Mutating a minibinder against an AAA family ATPase

The target was an AAA family ATPase, or possibly one domain of it.

Target sequence: MSLIILTGASGSGKTAIAQAIARDHARRLAVYHFDSIGVPSLDAMVRDHGSPEAWQRDKTIEWLERLVPQAQKGRGVLFEGQMRPSFVVEAAVVTRADDYRLILIDCDDATRRHRLSAERGQPELADANMMNWAAYLRREAHAFGLEILDTSHLSLEQSAGTVLKYLLD

Starting binder: MIEELIELIREAARVARRYARLLREAGGDPEALRRIRREAADAFWEIDQRLDSLGYTRSAFLRR

Co-folded model of the target and the binder:
Amino acid sequence: MSLIILTGASGSGKTAIAQAIARDHARRLAVYHFDSIGVPSLDAMVRDHGSPEAWQRDKTIEWLERLVPQAQKGRGVLFEGQMRPSFVVEAAVVTRADDYRLILIDCDDATRRHRLSAERGQPELADANMMNWAAYLRREAHAFGLEILDTSHLSLEQSAGTVLKYLLD
Amino acid sequence: MIEELIELIREAARVARRYARLLREAGGDPEALRRIRREAADAFWEIDQRLDSLGYTRSAFLRR
């Protein structure tokens, strides 16, 4: 059993970690990406949910409604996205997730800038707003007592290995 | 102010612990579960509105 949830700001390494695990363990583990459902326009988010924040909150709950039963049947489930930790915790409460782990995947600003610019080709994301968002997620992680995996000085293999241990015991 | 932000986030953590306990204590009673889930959702929603009013959460969802 395990439901492992990775969150973090863009550039933290969370998607790469999940993809590496999926490549090597797809037969044993179900790996899900929040954005696989698509990201609607801001206008659609406001129209249908009231705000982008409410959209993310509602979709986080929907995701856990789908994933918690799978984990309870004994399948290892890995789920990654950019959800606020508080939305994941709320979703876990209302879905009665009893055996899950939420991890903030994080890195320092220099590492984040490099990954976004050089590795993903998205230099426009490597700005102060993204760094402030990373800091906000750290505040939530601390308040909820969550584990933070700092990937600044870890290889992808080291980071994926750490996450995989939680999935397999 | 940052102190208000931190206190709202801590309040969310307290709400989460409270309602997780209440849902465990409700066992399998479907009416109690529905009621407690509604109360939890309302409590979280109120905190989210207060966090949003502080302006710290706005831009994160605009990235691609």
């Amino acid at each position: 059993m395990s439901l492992i949830i990775l969150t973090g700001a863009s550039g933290s390494g969370k998607t790469a970690i999940a993809q590496a695990i999926a490549r090597d363990h797809a037969r044993r583990l179900a790996v899900y990406h929040f954005d696989s459902i698509g990201v609607p326009s801001l206008d659609a988010m406001v129209r249908d949910h009231g705000s982008p924040e409410a959209w993310q909150r509602d979709k986080t709950i929907e995701w856990l409604e789908r994933l918690v039963p799978q984990a309870q049947k004994g399948r290892g489930v890995l789920f990654e996205g950019q959800m606020r930790p508080s939305f994941v915790v709320e979703a876990a409460v209302v879905t009665r997730a009893d055996d899950y782990r939420l991890i903030l995947i994080d890195c320092d600003d220099a590492t984040r800038r490099h990954r976004l610019s050089a590795e993903r080709g998205q230099p426009e994301l490597a700005d102060a707003n993204m760094m402030n968002w990373a800091a906000y997620l750290r505040r939530e992680a601390h308040a909820f007592g969550l584990e933070i995996l700092d990937t600044s000085h870890l290889s992808l293999e080291q980071s994926a290995g750490t996450v995989l241990k939680y999935l397999l015991d | 102010m940052i102190e208000e932000l931190i206190e709202l986030i801590r309040e969310a953590a307290r709400v989460a612990r409270r309602y997780a306990r209440l849902l465990r204590e409700a066992g399998g009673d479907p009416e109690a579960l529905r009621r407690i889930r509604r109360e939890a959702a309302d409590a979280f929603w109120e905190i989210d509105q207060r966090l949003d009013s502080l302006g710290y959460t706005r831009s994160a969802f605009l990235r691609r």

All structures and changes in binding described here were predicted by computation, and none was measured.

The first mutant combined Ala16→Met and Asp52→Asn in the binder, and it scored far below the starting design. Ala16, in helix 1, had grazed target Val89 and Val93, while Asp52, in helix 2, had sat near the like charge of target Glu53. The mutant could not be placed reliably. Removing a repulsion should help in principle, so methionine crowding the valines was a plausible but untested cause.

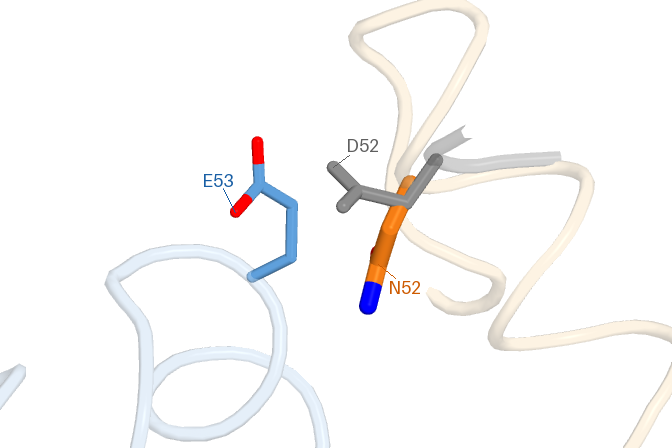
Asp52→Asn overlaid on the earlier pose near Glu53, with the old side chain gray, the new one orange and target residues blue. Each close-up shows one of several predicted models, with close polar atoms joined by dashes; the discussion ignores those that don't recur across predictions.

Phe44→Tyr with Leu62→Tyr lowered predicted affinity. Phe44, in helix 2, had packed against target Glu90, and Leu62, in the binder's tail loop, against target Leu42. Both mutations added a hydroxyl at a packing site, but no dependable pose emerged to show the consequences.

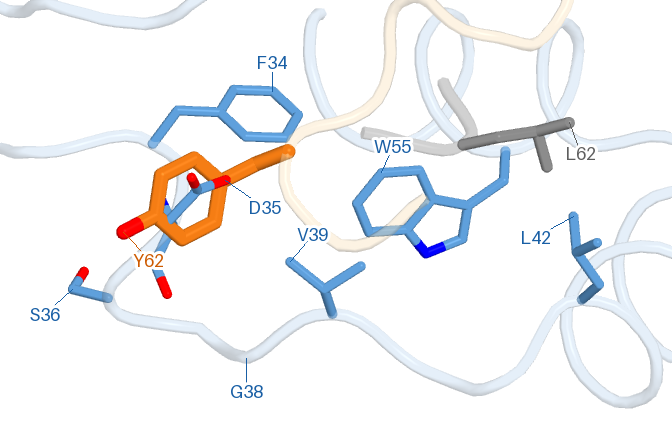
Leu62→Tyr overlaid on the earlier pose near target Val39, Leu42 and Trp55.

Phe44→Tyr alone was also predicted to bind more weakly than the starting design, again with an uncertain pose. The added hydroxyl was therefore enough to do harm, perhaps because it lacked room or a hydrogen-bond partner where the ring met target Glu90.

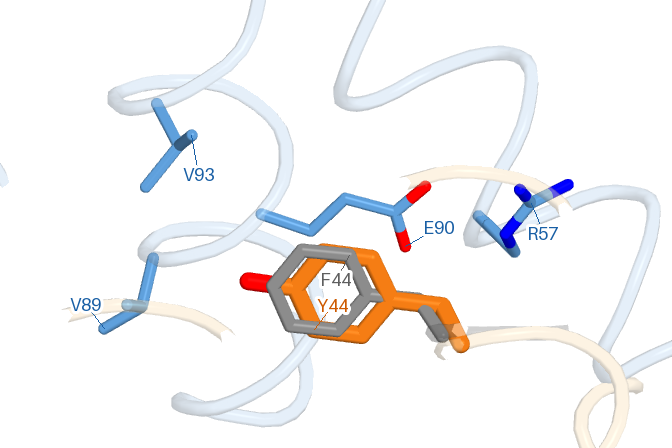
Phe44→Tyr overlaid on the earlier pose among target Arg57, Val89, Glu90 and Val93.

Ala41→Asp, in helix 2, was predicted to be damaging. Ala41 had hydrogen-bonded to target Arg57 through its backbone, and the mutant had no trustworthy pose. A nearby arginine might seem to invite an acid, but target Glu90 and Val94 were also close, and probably made a poor setting for negative charge.

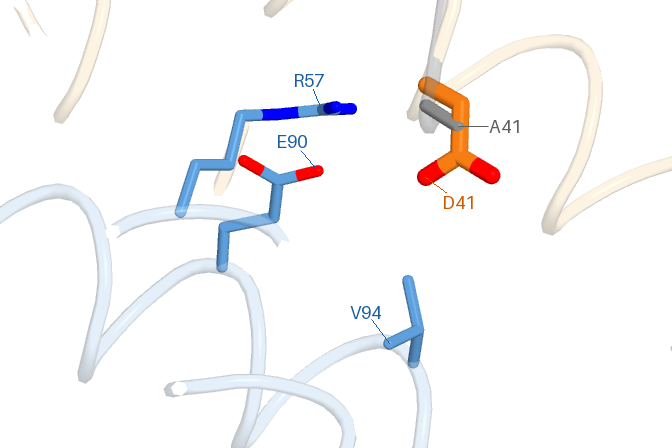
Ala41→Asp overlaid on the earlier pose near target Arg57, Glu90 and Val94.

Arg64→His, at the binder's C-terminus, left predicted affinity about the same. The arginine had only brushed target Arg120 and Leu125. Histidine packed against target Val39 instead, while binder Arg63 lost its packing on target Leu125, so gains and losses may have cancelled. The starting design remained the current lead.

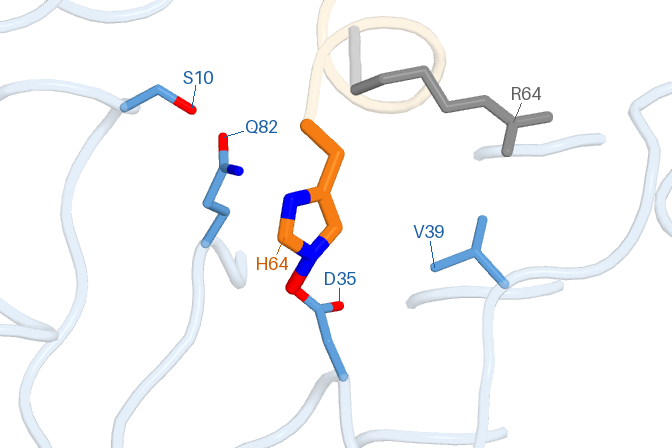
Arg64→His with target Ser10, Asp35, Val39 and Gln82.

With Leu51→His, Leu62→Ile and Arg64→Lys together, the modelled interface deteriorated. Leu51, in helix 2, had lightly touched target Arg84 and Tyr136, Leu62 had rested on target Leu42, and Arg64 had been marginal. The tail mutations were chemically conservative, whereas histidine made position 51 more polar. Without a reliable pose, none could be singled out.

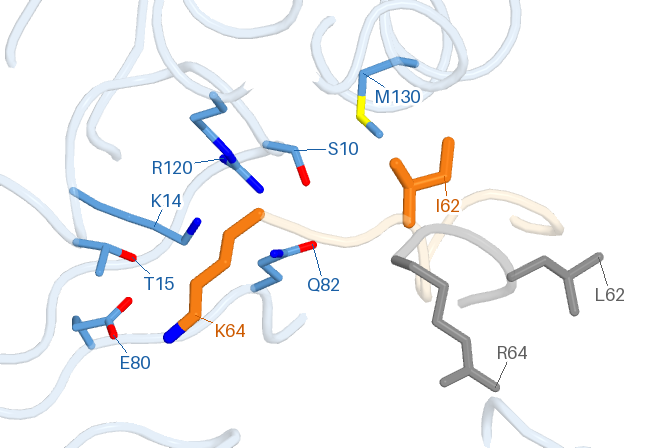
Arg64→Lys and Leu62→Ile overlaid on the earlier pose near target Ser10, Gln82, Arg120 and Met130.

Ala20→Ser, in helix 1, raised predicted affinity, and this mutant became the current lead. Serine, like alanine, made only glancing contact with target Val93, so its own contacts did not explain the gain. Elsewhere, binder Ala12 now packed against target Phe144 and binder Phe44 against target Val93, suggesting a subtle reseating of the helices.

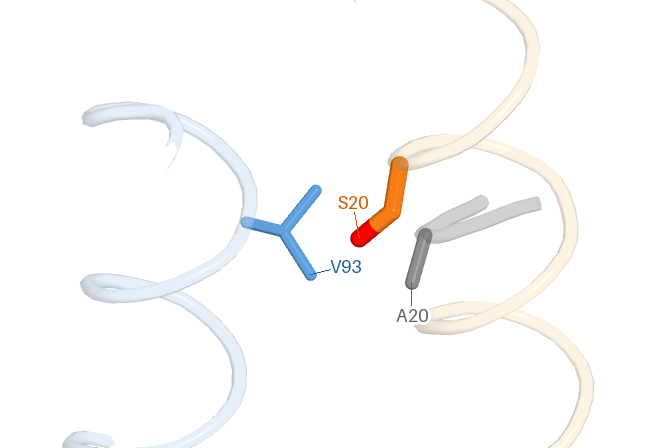
Ala20→Ser beside target Val93.

Ser20→Asn with Arg37→Gln scored below the current lead. Asparagine still only skimmed target Val93. In helix 2, Gln37 kept the hydrogen bond to the backbone of target Val94, packed against Val94 and Arg96, and removed a like-charge pairing with the latter. That looked favorable, but binder Ile9 lost contact with target Phe144, and binder Leu62 with target Pro52, which may have mattered more.

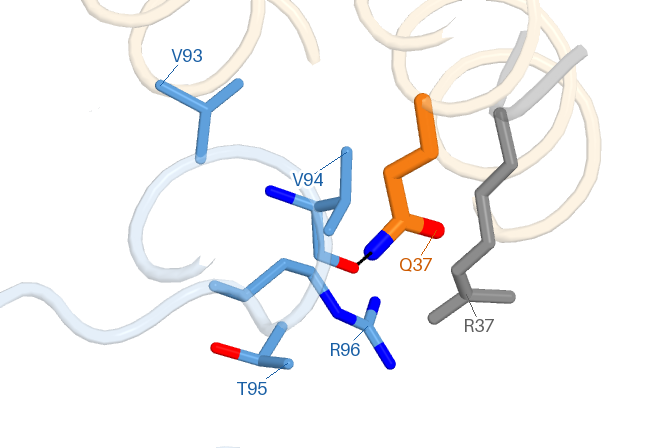
Arg37→Gln with target Val93, Val94, Thr95 and Arg96.

Predicted affinity fell sharply with Ile9→Asp and Thr57→Val. Ile9, in helix 1, had packed against target Glu140, Ala143 and Phe144, and Thr57, in the tail, against target Tyr136. No convincing pose was found. Aspartate was the likelier cause, since it put an acid on a largely nonpolar patch beside a glutamate, whereas valine kept threonine's shape.

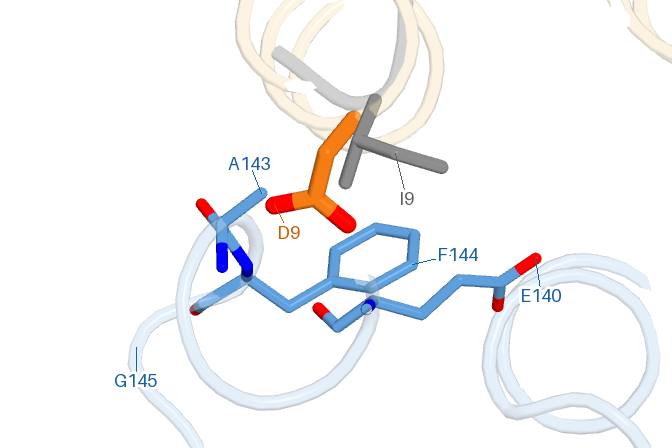
Ile9→Asp overlaid on the earlier pose near target Glu140, Ala143 and Phe144.

The mutant carrying Asp52→Met and Ser59→Ala was predicted to bind more weakly. In the current lead, Asp52 formed a salt bridge with target Arg84, which methionine traded for packing against target Glu53. Ser59, in the tail, had no consistent partner, and alanine just reached Glu53. The lost salt bridge probably outweighed the new packing.

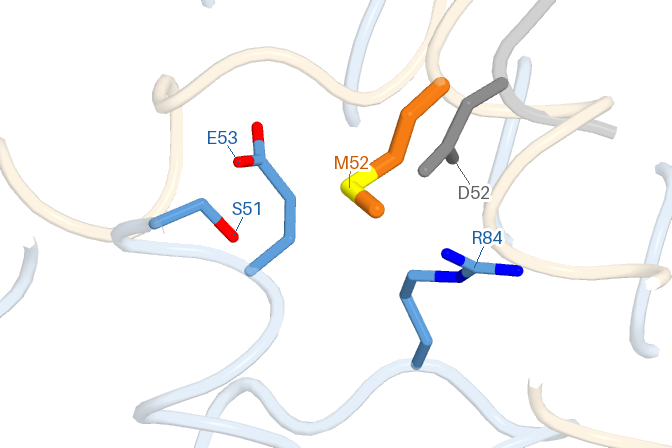
Asp52→Met with target Ser51, Glu53 and Arg84.

Ala41→Leu with Ser59→Arg scored far above the current lead and replaced it. Leu41 kept the backbone hydrogen bond to target Arg57 and added packing against target Val94, a good match for a hydrophobic side chain. Arg59 made only light contact with target Glu53, though its charge was complementary. Binder Arg37 also gained a salt bridge to target Glu65. Either mutation, or both, could have driven the gain.

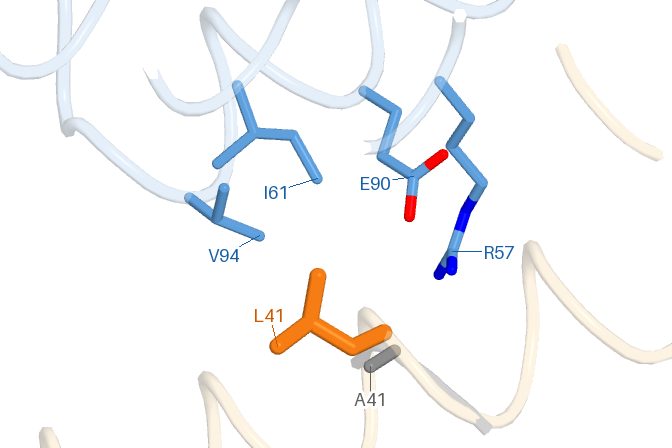
Ala41→Leu among target Arg57, Ile61, Glu90 and Val94.

Ala13→Asn, Asp48→Asn and Arg63→Gln together were predicted to be tolerated, with no clear gain. Asn13, in helix 1, still packed against target Phe144. In helix 2, Asp48 had formed salt bridges with target Arg57 and Arg84 but sat near Glu90. Asparagine instead hydrogen-bonded to target Ser86 and Glu90 and packed against Phe87. Gln63 lost the arginine's hydrogen bonds and its salt bridge to target Asp127. Opposing effects may have balanced, and the current lead stayed.

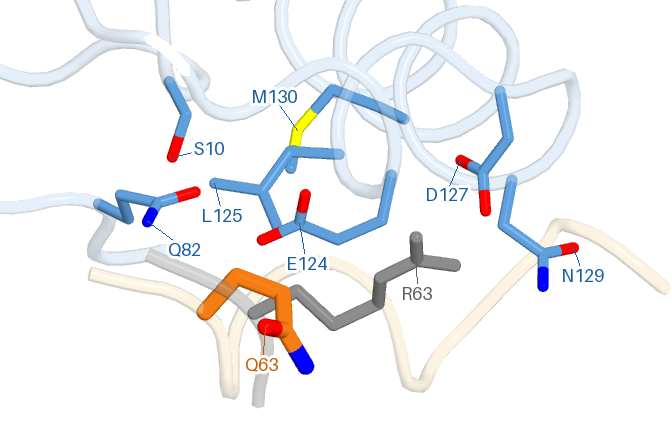
Arg63→Gln near target Gln82, Glu124, Leu125 and Asp127.

Ala16→Glu with Leu51→Met was predicted to be severely damaging. Glu16 pressed against target Val89 and Val93, which alanine had only grazed. Met51 stayed peripheral, like leucine, lightly touching target Arg84, Tyr136 and now Glu140. Burying a carboxylate against valines is costly, and this seemed the likelier explanation despite the closer contact.

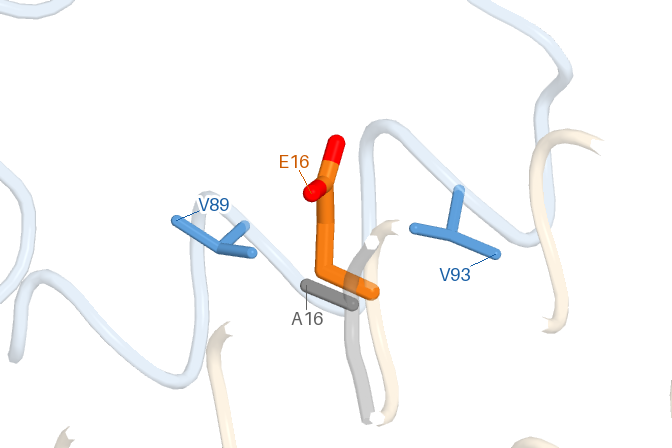
Ala16→Glu against target Val89 and Val93.

The modelled interface deteriorated markedly with Leu5→Asn and Gly27→Trp. Leu5, in helix 1, had packed against target Tyr136, which the shorter, polar asparagine scarcely reached. Gly27, in the loop between the helices, had made a backbone hydrogen bond to target Arg96, and tryptophan replaced this with packing. Lost hydrophobic contact and a bulky residue in the turn could both have contributed.

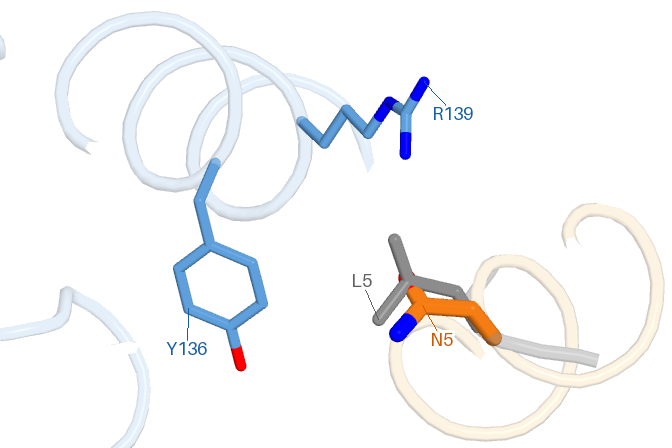
Leu5→Asn near target Tyr136 and Arg139.

Gly27→Gln with Ala60→Val scored about level with the current lead and was not kept. Gln27 also lost the hydrogen bond to target Arg96, so that bond appeared dispensable, at least in this pairing. In the tail, Ala60 had rested on target Trp133, while valine packed against target Asn129 and Met130, changing partners without an evident net benefit.

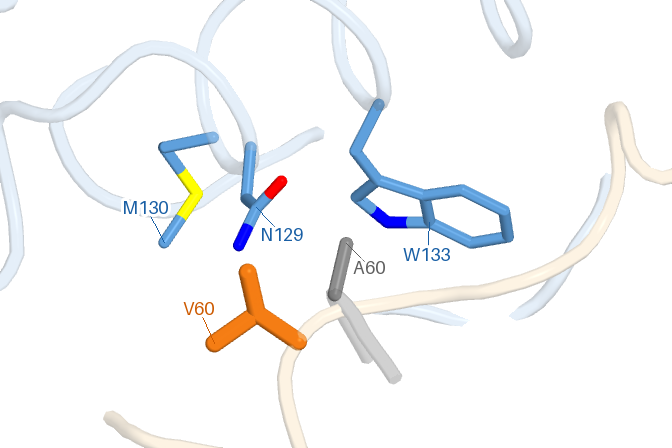
Ala60→Val with target Asn129, Met130 and Trp133.

Phe44→Leu on its own caused a large fall in predicted affinity. The phenylalanine had lain against target Glu90, and the mutant could not be positioned with confidence. Since tyrosine had also scored lower here, the site seemed to need a flat, nonpolar ring, which leucine's branched chain could not imitate.

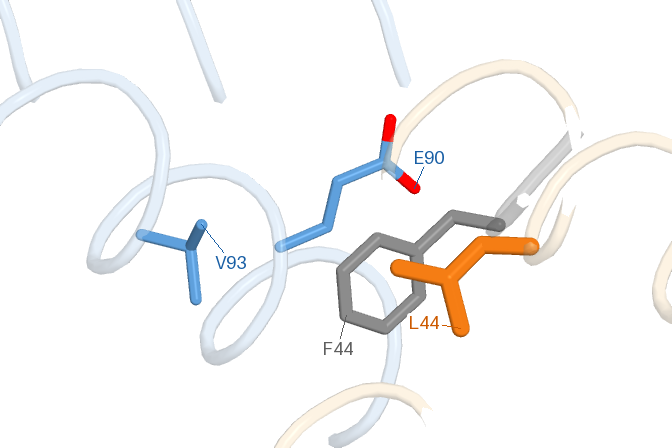
Phe44→Leu overlaid on the earlier pose near target Glu90 and Val93.

Asp48→Phe with Arg58→Lys was predicted to bind more tightly and became the current lead. Phe48 gave up the salt bridges to target Arg57 and Arg84, but escaped the repulsion from target Glu90 and packed against target Arg57, Ser86, Phe87 and Glu90. Lys58, in the tail, only brushed target Glu53, as arginine had. Filling the site with a ring probably explained the gain, although Phe48 was never tried alone.

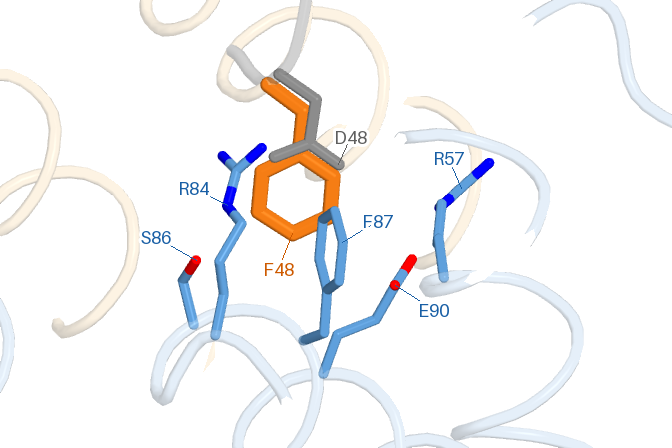
Asp48→Phe among target Arg57, Arg84, Ser86, Phe87 and Glu90.

Arg37→Val with Phe61→Tyr scored far below the current lead. Arg37 had formed a salt bridge with target Glu65 and a hydrogen bond to the backbone of target Val94, neither of which a valine side chain can make. Phe61, in the tail, had nestled among target Pro52, Glu53, Trp55, Gln56 and Trp133, where a hydroxyl may have fitted poorly. The pose was too uncertain to separate these possibilities.

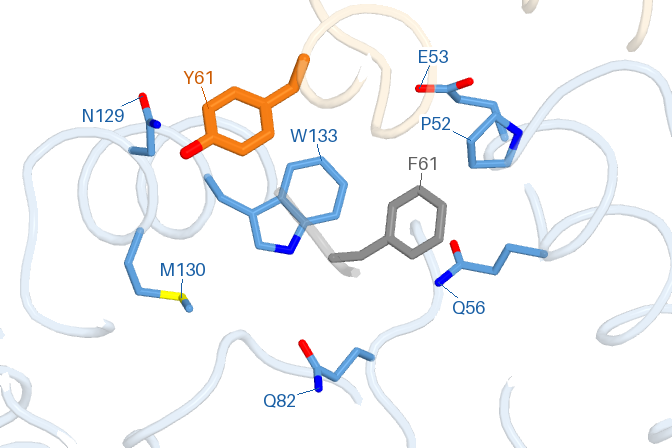
Phe61→Tyr overlaid on the earlier pose near target Pro52, Glu53, Gln56 and Trp133.

Ala12→Leu, Thr57→Ile and Phe61→Trp together were predicted to be advantageous, and all were kept. Leu12, in helix 1, offered a larger nonpolar surface to target Phe144. Thr57 had packed against target Arg84 and Tyr136, whereas isoleucine lay against the rings of target Trp133 and Tyr136. Trp61 retained phenylalanine's partners apart from target Glu53. Each plausibly improved hydrophobic packing, but their shares were unresolved.

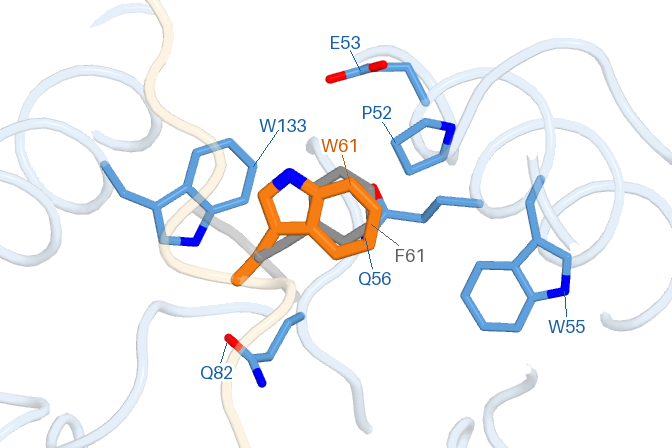
Phe61→Trp among target Pro52, Glu53, Trp55, Gln56 and Trp133.

That mutant was the best overall, scoring far above the starting design with a confidently modelled interface. It carried Ala12→Leu, Ala20→Ser, Ala41→Leu, Asp48→Phe, Thr57→Ile, Arg58→Lys, Ser59→Arg and Phe61→Trp.

Final binder: MIEELIELIRELARVARRYSRLLREAGGDPEALRRIRREALDAFWEIFQRLDSLGYIKRAWLRR

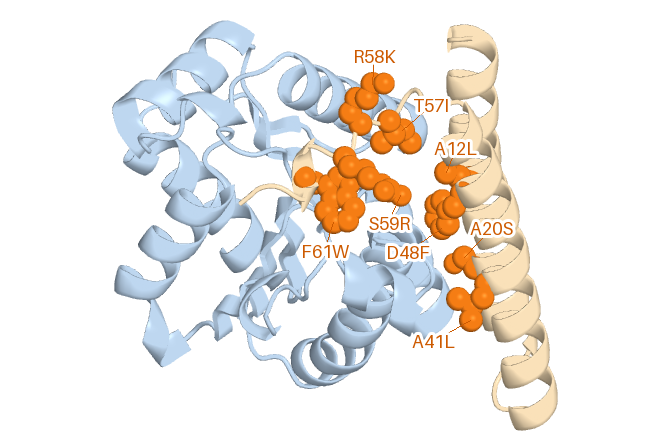
The final complex, with the target pale blue, the binder pale orange and side chains that differ from the start as orange spheres.

Overall, the predictions favored nonpolar packing from both helices and the tail. In helix 1, that meant binder Leu5, Ile9 and Leu12 along the target surface running from Tyr136 to Phe144, with small residues at 16 and 20 facing target Val93. In helix 2, it meant Leu41 against target Val94, Phe44 against target Glu90 and Phe48 against target Phe87. In the tail, it meant Ile57 against target Trp133 and Tyr136, and Trp61 between target Pro52, Trp55 and Trp133.

The favored charges had partners in the final model: binder Arg37 with target Glu65, binder Asp52 with target Arg84, and binder Arg59 with target Glu53. Binder positions 63 and 64 also made salt bridges but appeared more forgiving.

The clearest things to avoid, each predicted to be damaging alone, were tyrosine or leucine at binder position 44 and aspartate at 41. On weaker evidence from combined mutations, the predictions also disfavored polar residues at 5 and 9, long or charged side chains at 16, and replacing Arg37 or Asp52.